A nanobody against a Candidatus Marsarchaeota transposase

Target sequence: MGVLETQLEVACKLYNTLLHAEQEEYEKNKHSMSRNEFRQLALDLRRRNPEFQALHSQVTQQVAERF

Starting nanobody: QVQLQESGGGLVMTGGSLRLSCAVSGRTYGIFFRAWFRQAPGKEREFVSGMNWNDGTTYSADSVKDRFTISRDKTKNTVYLQMNSLKPEDTAVYYCAASLIVGPEGVDEPDFWDYWGQGTQVTVSS

Modelled complex:
Amino acid sequence: MGVLETQLEVACKLYNTLLHAEQEEYEKNKHSMSRNEFRQLALDLRRRNPEFQALHSQVTQQVAERF
Amino acid sequence: QVQLQESGGGLVMTGGSLRLSCAVSGRTYGIFFRAWFRQAPGKEREFVSGMNWNDGTTYSADSVKDRFTISRDKTKNTVYLQMNSLKPEDTAVYYCAASLIVGPEGVDEPDFWDYWGQGTQVTVSS
Repeated sequence: MGVLETQLEVACKLYNTLLHAEQEEYEKNKHSMSRNEFRQLALDLRRRNPEFQALHSQVTQQVAERF
Repeated sequence: QVQLQESGGGLVMTGGSLRLSCAVSGRTYGIFFRAWFRQAPGKEREFVSGMNWNDGTTYSADSVKDRFTISRDKTKNTVYLQMNSLKPEDTAVYYCAASLIVGPEGVDEPDFWDYWGQGTQVTVSS
């Protein structure tokens, strides 16, 4: 119960972080991030930010694929 | 990949001012923090000033907080360091840094920073 709620909360936070990064990148550089760029950013965020490490790396990539 | 390029270094007299610039190229997204570090000959690289890129919150070492100001231009994807009232002890190579970390804890530590520029020399003469 708590583990599933925590993973959903972390996945939502990761999704919002990715969305913000994409919006800023498009506003600044007129660059629409590719699926591969989203996937790589999500994995980088997981590696460098302990708060995202509750997600398995495969789930992290699935979050990025929502874009 | 993230590439950082510093500019604006040079020779300046004691009491003078200088503005450093650091532009990001290559991968430009997912960078949440920027900073300036410096390294004087024979010393370790030390934190000067840093910034949360998105909200503009700044962090400065006590030794420079009254004289140095970090700022940004989001449209040029560039961070600046305005250095006023320069002293000979400010002589160093100044490095720009960028990070994928999203929160501020550890911003003054070198291992917080994922990407580094080549550095630009600042020399303050008497």

The site was largely helical, running from target Thr17 to Phe52. The nanobody's CDR1 lay against Leu41, Leu45 and the region around Glu25, CDR2 met His20, and CDR3 gathered around Arg48 and Asn49. Both chains are numbered sequentially, without antibody conventions, and all mutations are in the nanobody. The structures and binding effects were computed, not measured, and may be mistaken.

1. p.Asn54Thr was expected to leave affinity about unchanged relative to the starting design, the first lead. In CDR2, threonine kept asparagine's contact with target His20 and added a hydrogen bond to it. One small polar residue seemed as good as the other, and Asn54 stayed.

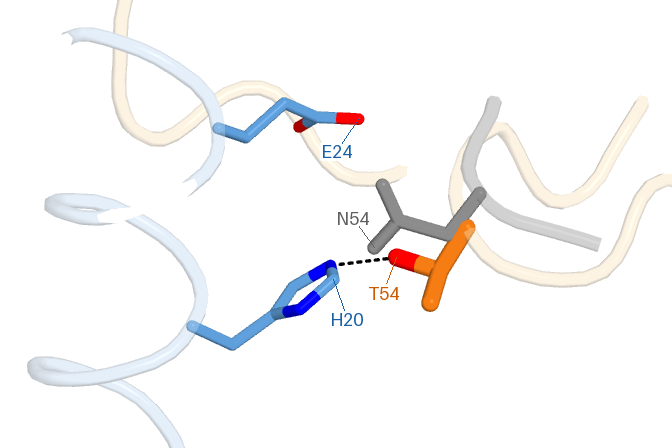
The p.Asn54Thr mutation near target His20 and Glu24, with the old side chain gray, the new one orange and target residues blue. The close-ups each come from a single predicted structure, whose polar contacts are dashed; the discussion ignores those that don't recur across predictions.

2. p.Phe112Tyr was computed to be unfavorable. Both residues at this CDR3 position hydrogen-bonded to target Arg48 through the backbone, and nanobody Trp53 gained a hydrogen bond to target Glu24. These contacts did not explain the setback, and the mutation was not kept.

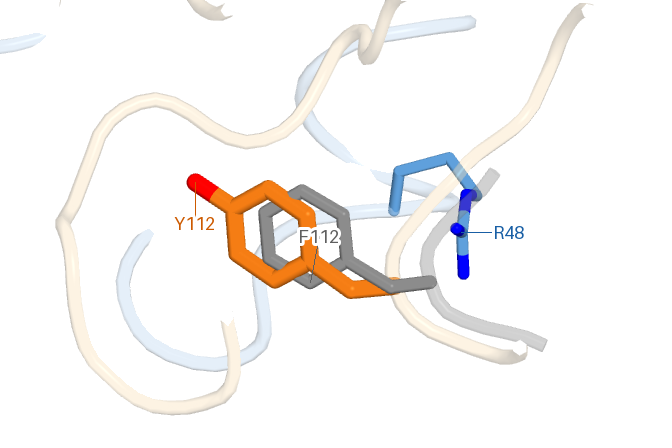
The p.Phe112Tyr mutation beside target Arg48.

3. p.Val102Ala was expected to hurt, and was discarded. Valine in CDR3 had rested against target Asn49 and bonded to it through the backbone. Alanine could not be placed reliably, but removing the branched side chain may have left this part of the loop unsupported.

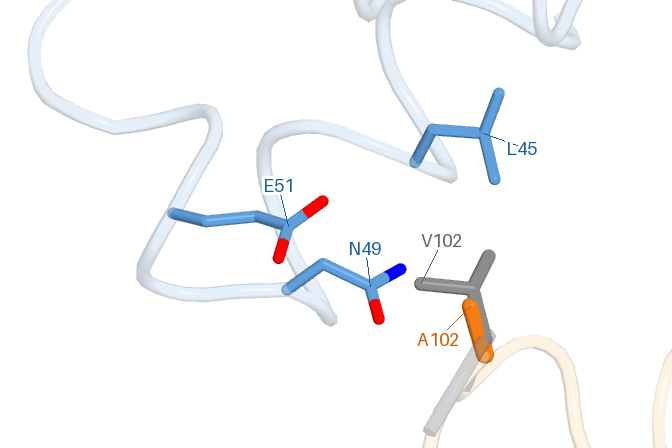
The p.Val102Ala mutation with target Leu45, Asn49 and Glu51.

4. With p.Tyr29Gly, affinity was expected to fall, so the tyrosine stayed. Its CDR1 ring had spread across target Glu25, His31, Met33, Glu37 and Leu41. Glycine offered only a backbone hydrogen bond to Glu25, probably poor compensation for that buried surface. Nanobody Arg27 also lost its salt bridge to target Asp44.

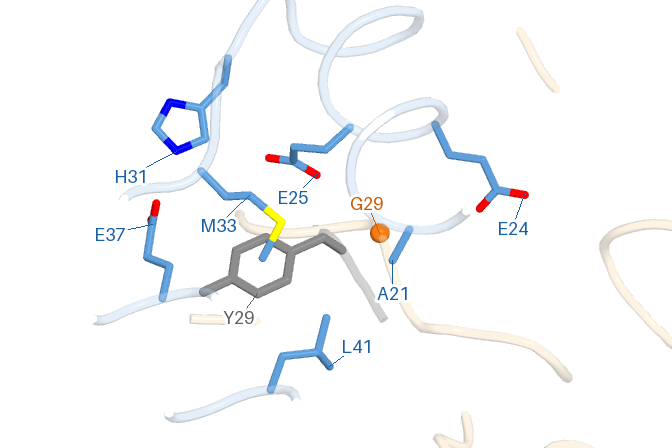
The p.Tyr29Gly mutation among target Glu25, His31, Met33, Glu37 and Leu41.

5. p.Ile101Arg was expected to enhance affinity, and this design became the current lead. Like isoleucine, the CDR3 arginine lay against target Arg48, but it also hydrogen-bonded to that residue's backbone, while nanobody Val102 reached target Phe52. These additions apparently outweighed the closeness of two positive charges.

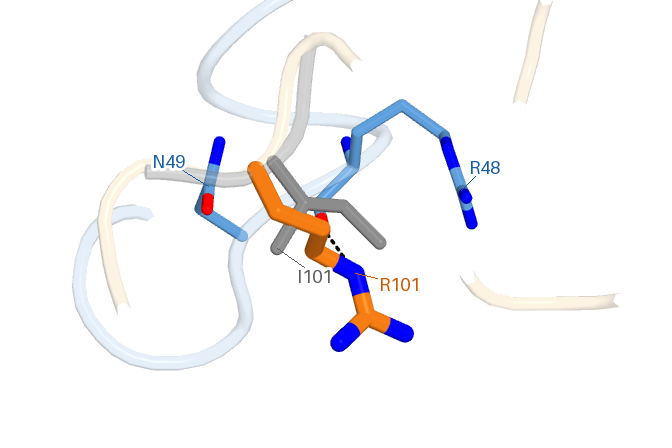
The p.Ile101Arg mutation with target Arg48 and Asn49.

6. p.Asp111Tyr was computed to be neutral and was not adopted. This CDR3 position bonded to target Arg48 through its backbone both before and after, which may explain why such different side chains served equally well.

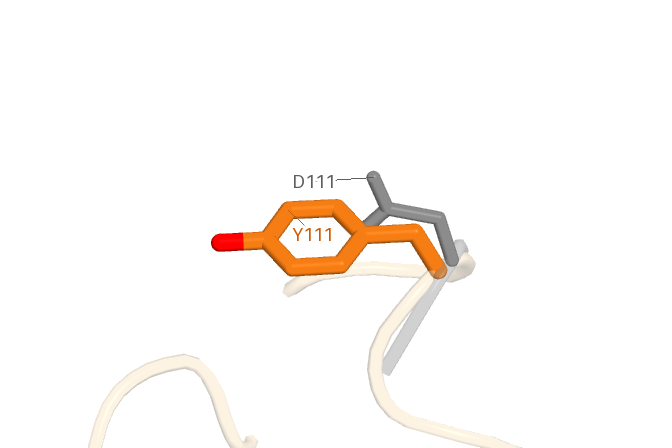
The p.Asp111Tyr mutation, with no target residue near enough to draw.

7. p.Asn54Ile was expected to make little difference, and the current lead stood. Asparagine, which in this lead both touched and hydrogen-bonded to target His20, gave way to an isoleucine resting on target Glu24. Elsewhere, nanobody Phe32 gained contact with target Ala21 and nanobody Thr28 lost its bond to target Asn29, so gains and losses may have cancelled.

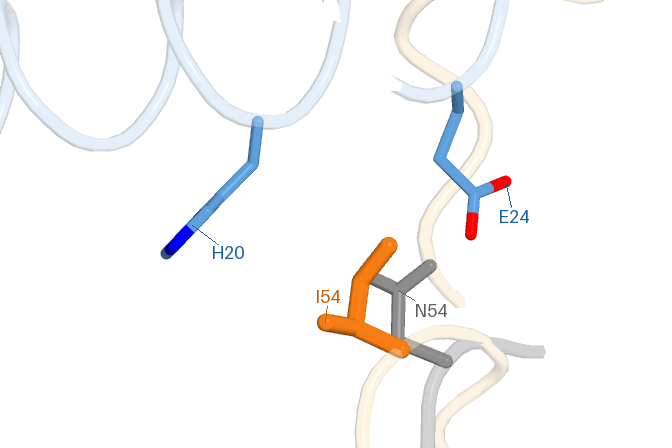
The p.Asn54Ile mutation near target His20 and Glu24.

8. p.Tyr29Glu/p.Gly30Lys was expected to hurt severely and was rejected. Neither new CDR1 residue had a dependable modelled position. The pair removed the tyrosine ring and introduced charges near target Met33 and Leu41, where glycine had only grazed Ala21 and Leu41. Burying charge there could be costly, though the two effects were not separable.

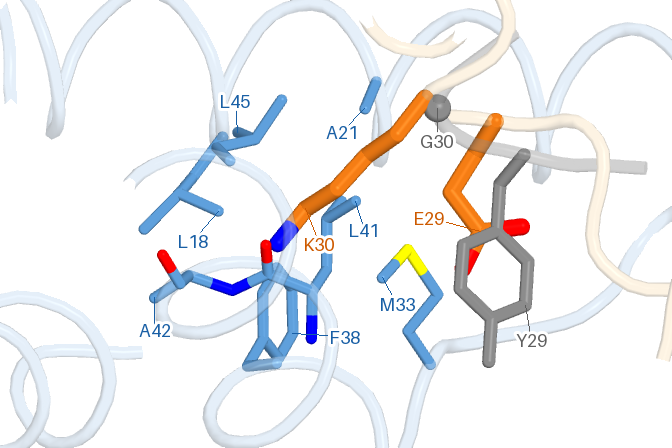
The p.Tyr29Glu/p.Gly30Lys variant laid onto the earlier pose, with target Ala21, Met33, Phe38 and Leu41.

9. p.Phe112Asp was computed to be highly unfavorable and was dropped. Aspartate kept the backbone bond to target Arg48 and added a salt bridge, yet nanobody Arg101 lost its bond to the Arg48 backbone, and nanobody Thr28 lost its bonds to target Glu25 and Asn29. The ring may have supported the CDR3 conformation in a way a charge pair could not.

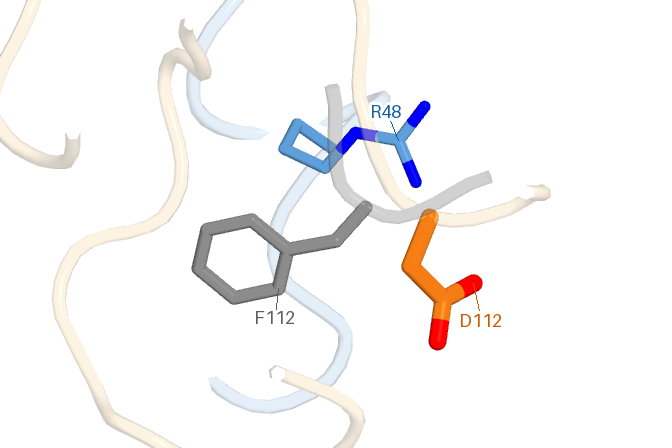
The p.Phe112Asp mutation beside target Arg48.

10. p.Gly30Tyr was expected to reduce affinity, leaving the current lead in place. The new ring leaned on target Leu41, but neighboring CDR1 residues let go: Arg27 of target Asp44, and Thr28 of target Glu25 and Asn29. In this setting, the added contact apparently did not repay those losses.

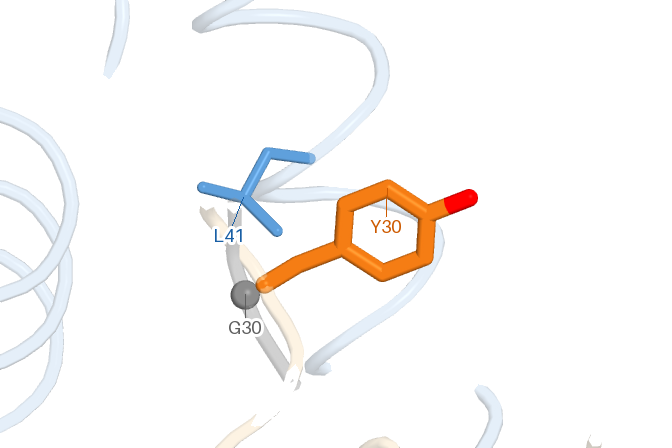
The p.Gly30Tyr mutation beside target Leu41.

11. For p.Thr28Asp, no appreciable change in affinity was expected, and threonine was retained. Its CDR1 hydrogen bonds to target Glu25 and Asn29 were exchanged for a salt bridge to target Lys28. The new negative charge also sat near Glu25, plausibly offsetting the attraction.

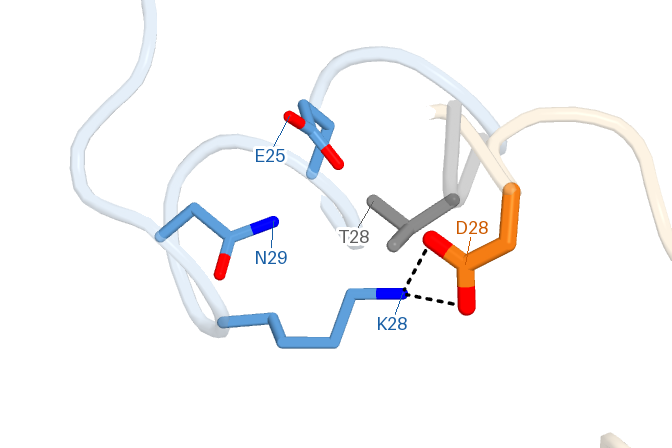
The p.Thr28Asp mutation with target Glu25, Lys28 and Asn29.

12. p.Tyr29Gln/p.Asp114Tyr was expected to reduce affinity sharply and was set aside. The placement of both new residues was uncertain. The design gave up the broad CDR1 ring contact together with the CDR3 aspartate's salt bridge to target Arg48, and either loss could have contributed.

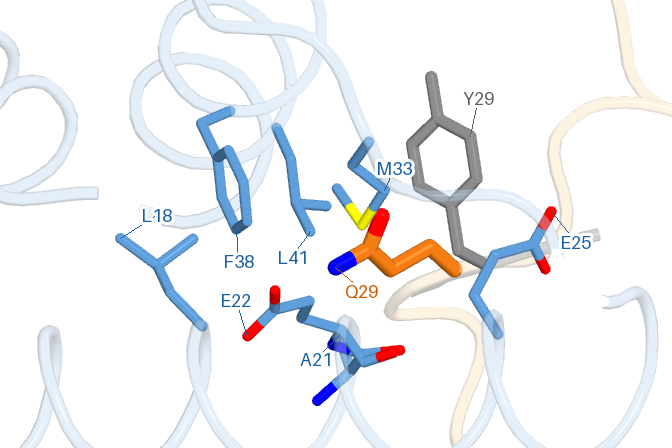
The p.Tyr29Gln mutation laid onto the earlier pose, with target Glu25, Met33 and Leu41.

13. p.Gly30Tyr/p.Phe112Tyr was expected to help, and became the current lead. Tyr30 lay against target Leu41 and Asp44 and hydrogen-bonded to the latter, while Tyr112 preserved the backbone bond to target Arg48. Nanobody Phe32 and Leu100 gained contact with target Ala21 and Asp44, respectively, although Arg27 and Thr28 lost the same bonds as in design 10. Each mutation alone had been computed to be unfavorable (p.Phe112Tyr in the starting design), so the benefit seemed to depend on context, perhaps through a better-seated Tyr30.

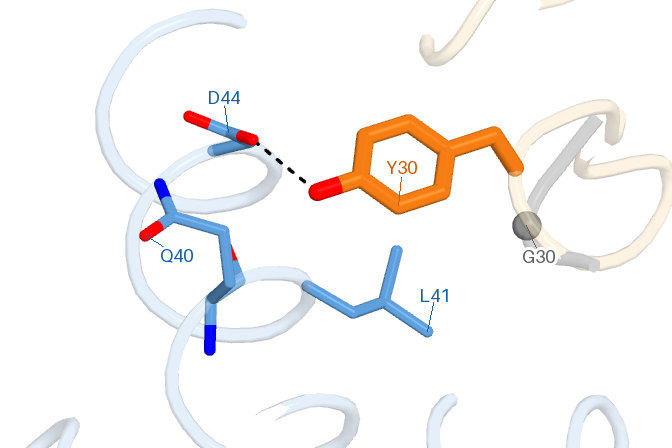
The p.Gly30Tyr mutation with target Gln40, Leu41 and Asp44.

14. A large loss of affinity was expected from p.Leu100Asp/p.Asp114Asn, which was not kept. Neither CDR3 replacement could be positioned with confidence. Leucine had nestled against target Asp44 and Arg48, so aspartate risked repulsion from Asp44, while asparagine lacked the charge for the salt bridge to Arg48. Their separate shares remained unknown.

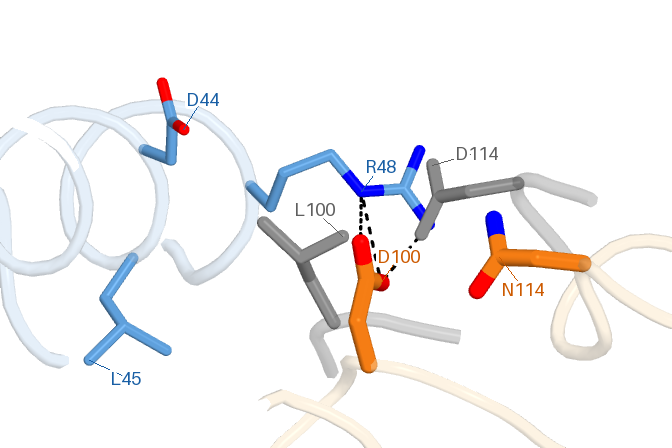
The p.Leu100Asp/p.Asp114Asn mutations with target Asp44, Leu45 and Arg48.

15. p.Asn54Ile, now made in the current lead, was computed to be strongly unfavorable and was rejected. Isoleucine touched target His20 without hydrogen-bonding to it, and nanobody Tyr30 and Leu100 both parted from target Asp44. Because design 7 had tolerated the same mutation, the disruption around Asp44 seemed a likelier cause than the missing His20 bond alone.

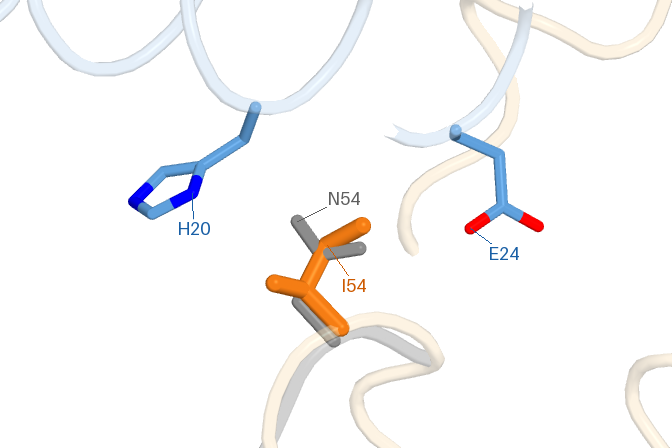
The p.Asn54Ile mutation with target His20 and Glu24.

16. p.Trp53Thr was computed to be favorable and gave the new current lead. The CDR2 tryptophan had only brushed target Glu24 and Lys28, and threonine made no lasting contact. In CDR1, however, Thr28 regained its bonds to target Glu25 and Asn29, and Tyr29 reached target His31. Removing bulk may have let that loop settle, despite the loss of nanobody Lys74's salt bridge to target Glu24 and Arg101's bond to the Arg48 backbone.

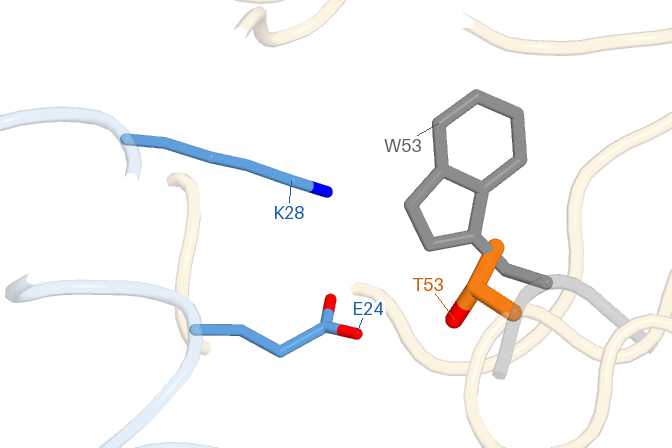
The p.Trp53Thr mutation near target Glu24 and Lys28.

17. p.Leu100Ile was expected neither to help nor to hurt appreciably, so leucine stayed. Both isomers fitted against target Asp44, Leu45 and Arg48 and bonded to Asn49 through the backbone, suggesting that either hydrophobic shape suited this CDR3 position.

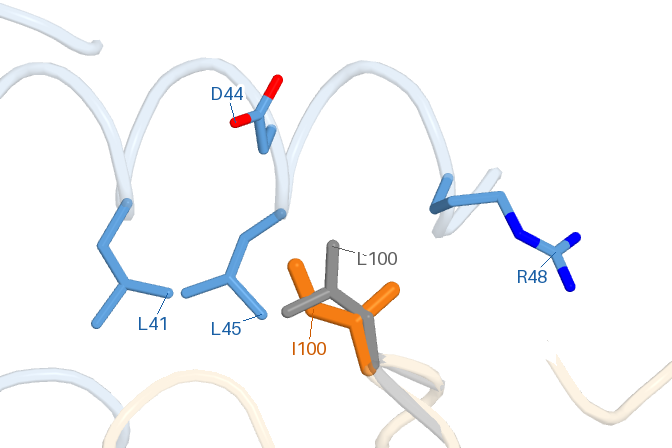
The p.Leu100Ile mutation with target Leu41, Asp44, Leu45 and Arg48.

Design 16 was the best overall, carrying p.Gly30Tyr/p.Trp53Thr/p.Ile101Arg/p.Phe112Tyr. It had a confidently modelled interface and was expected to bind far better than the starting nanobody.

Final sequence: QVQLQESGGGLVMTGGSLRLSCAVSGRTYYIFFRAWFRQAPGKEREFVSGMNTNDGTTYSADSVKDRFTISRDKTKNTVYLQMNSLKPEDTAVYYCAASLRVGPEGVDEPDYWDYWGQGTQVTVSS

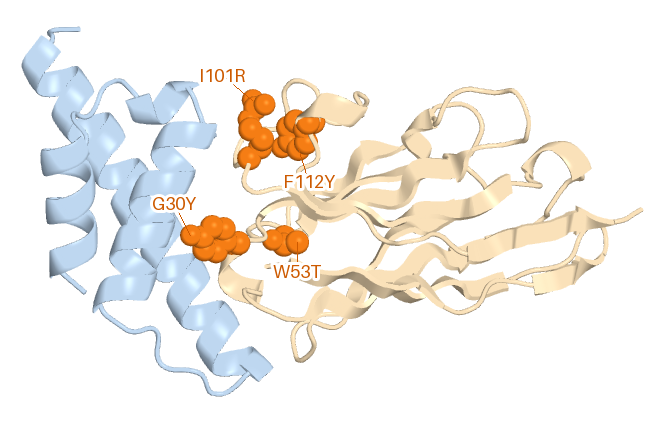
The final complex, with the target pale blue, the nanobody pale orange and side chains that differ from the start as orange spheres.

The predictions favored an aromatic CDR1: Tyr29 across target Glu25, His31, Met33 and Glu37, Phe32 against target Leu41 and Leu45, and Tyr30 reaching target Asp44 when accompanied by Tyr112. Around target Arg48 and Asn49, they favored a CDR3 with leucine or isoleucine at 100, arginine at 101, valine over alanine at 102 and a ring at 112. Asp114 supplied a salt bridge to Arg48, though it was never changed alone. In CDR2, the preference was for threonine over tryptophan at 53, with a small polar residue the safer choice at 54. Nanobody positions 28 and 111 tolerated the replacements tried.

The predictions argued against stripping the ring from 29, trading the ring at 112 for a charge, or making the paired changes that put charges at 29 and 30 or aspartate at 100. A new salt bridge was no guarantee of improvement, and a mutation's computed effect could change with the rest of the binder.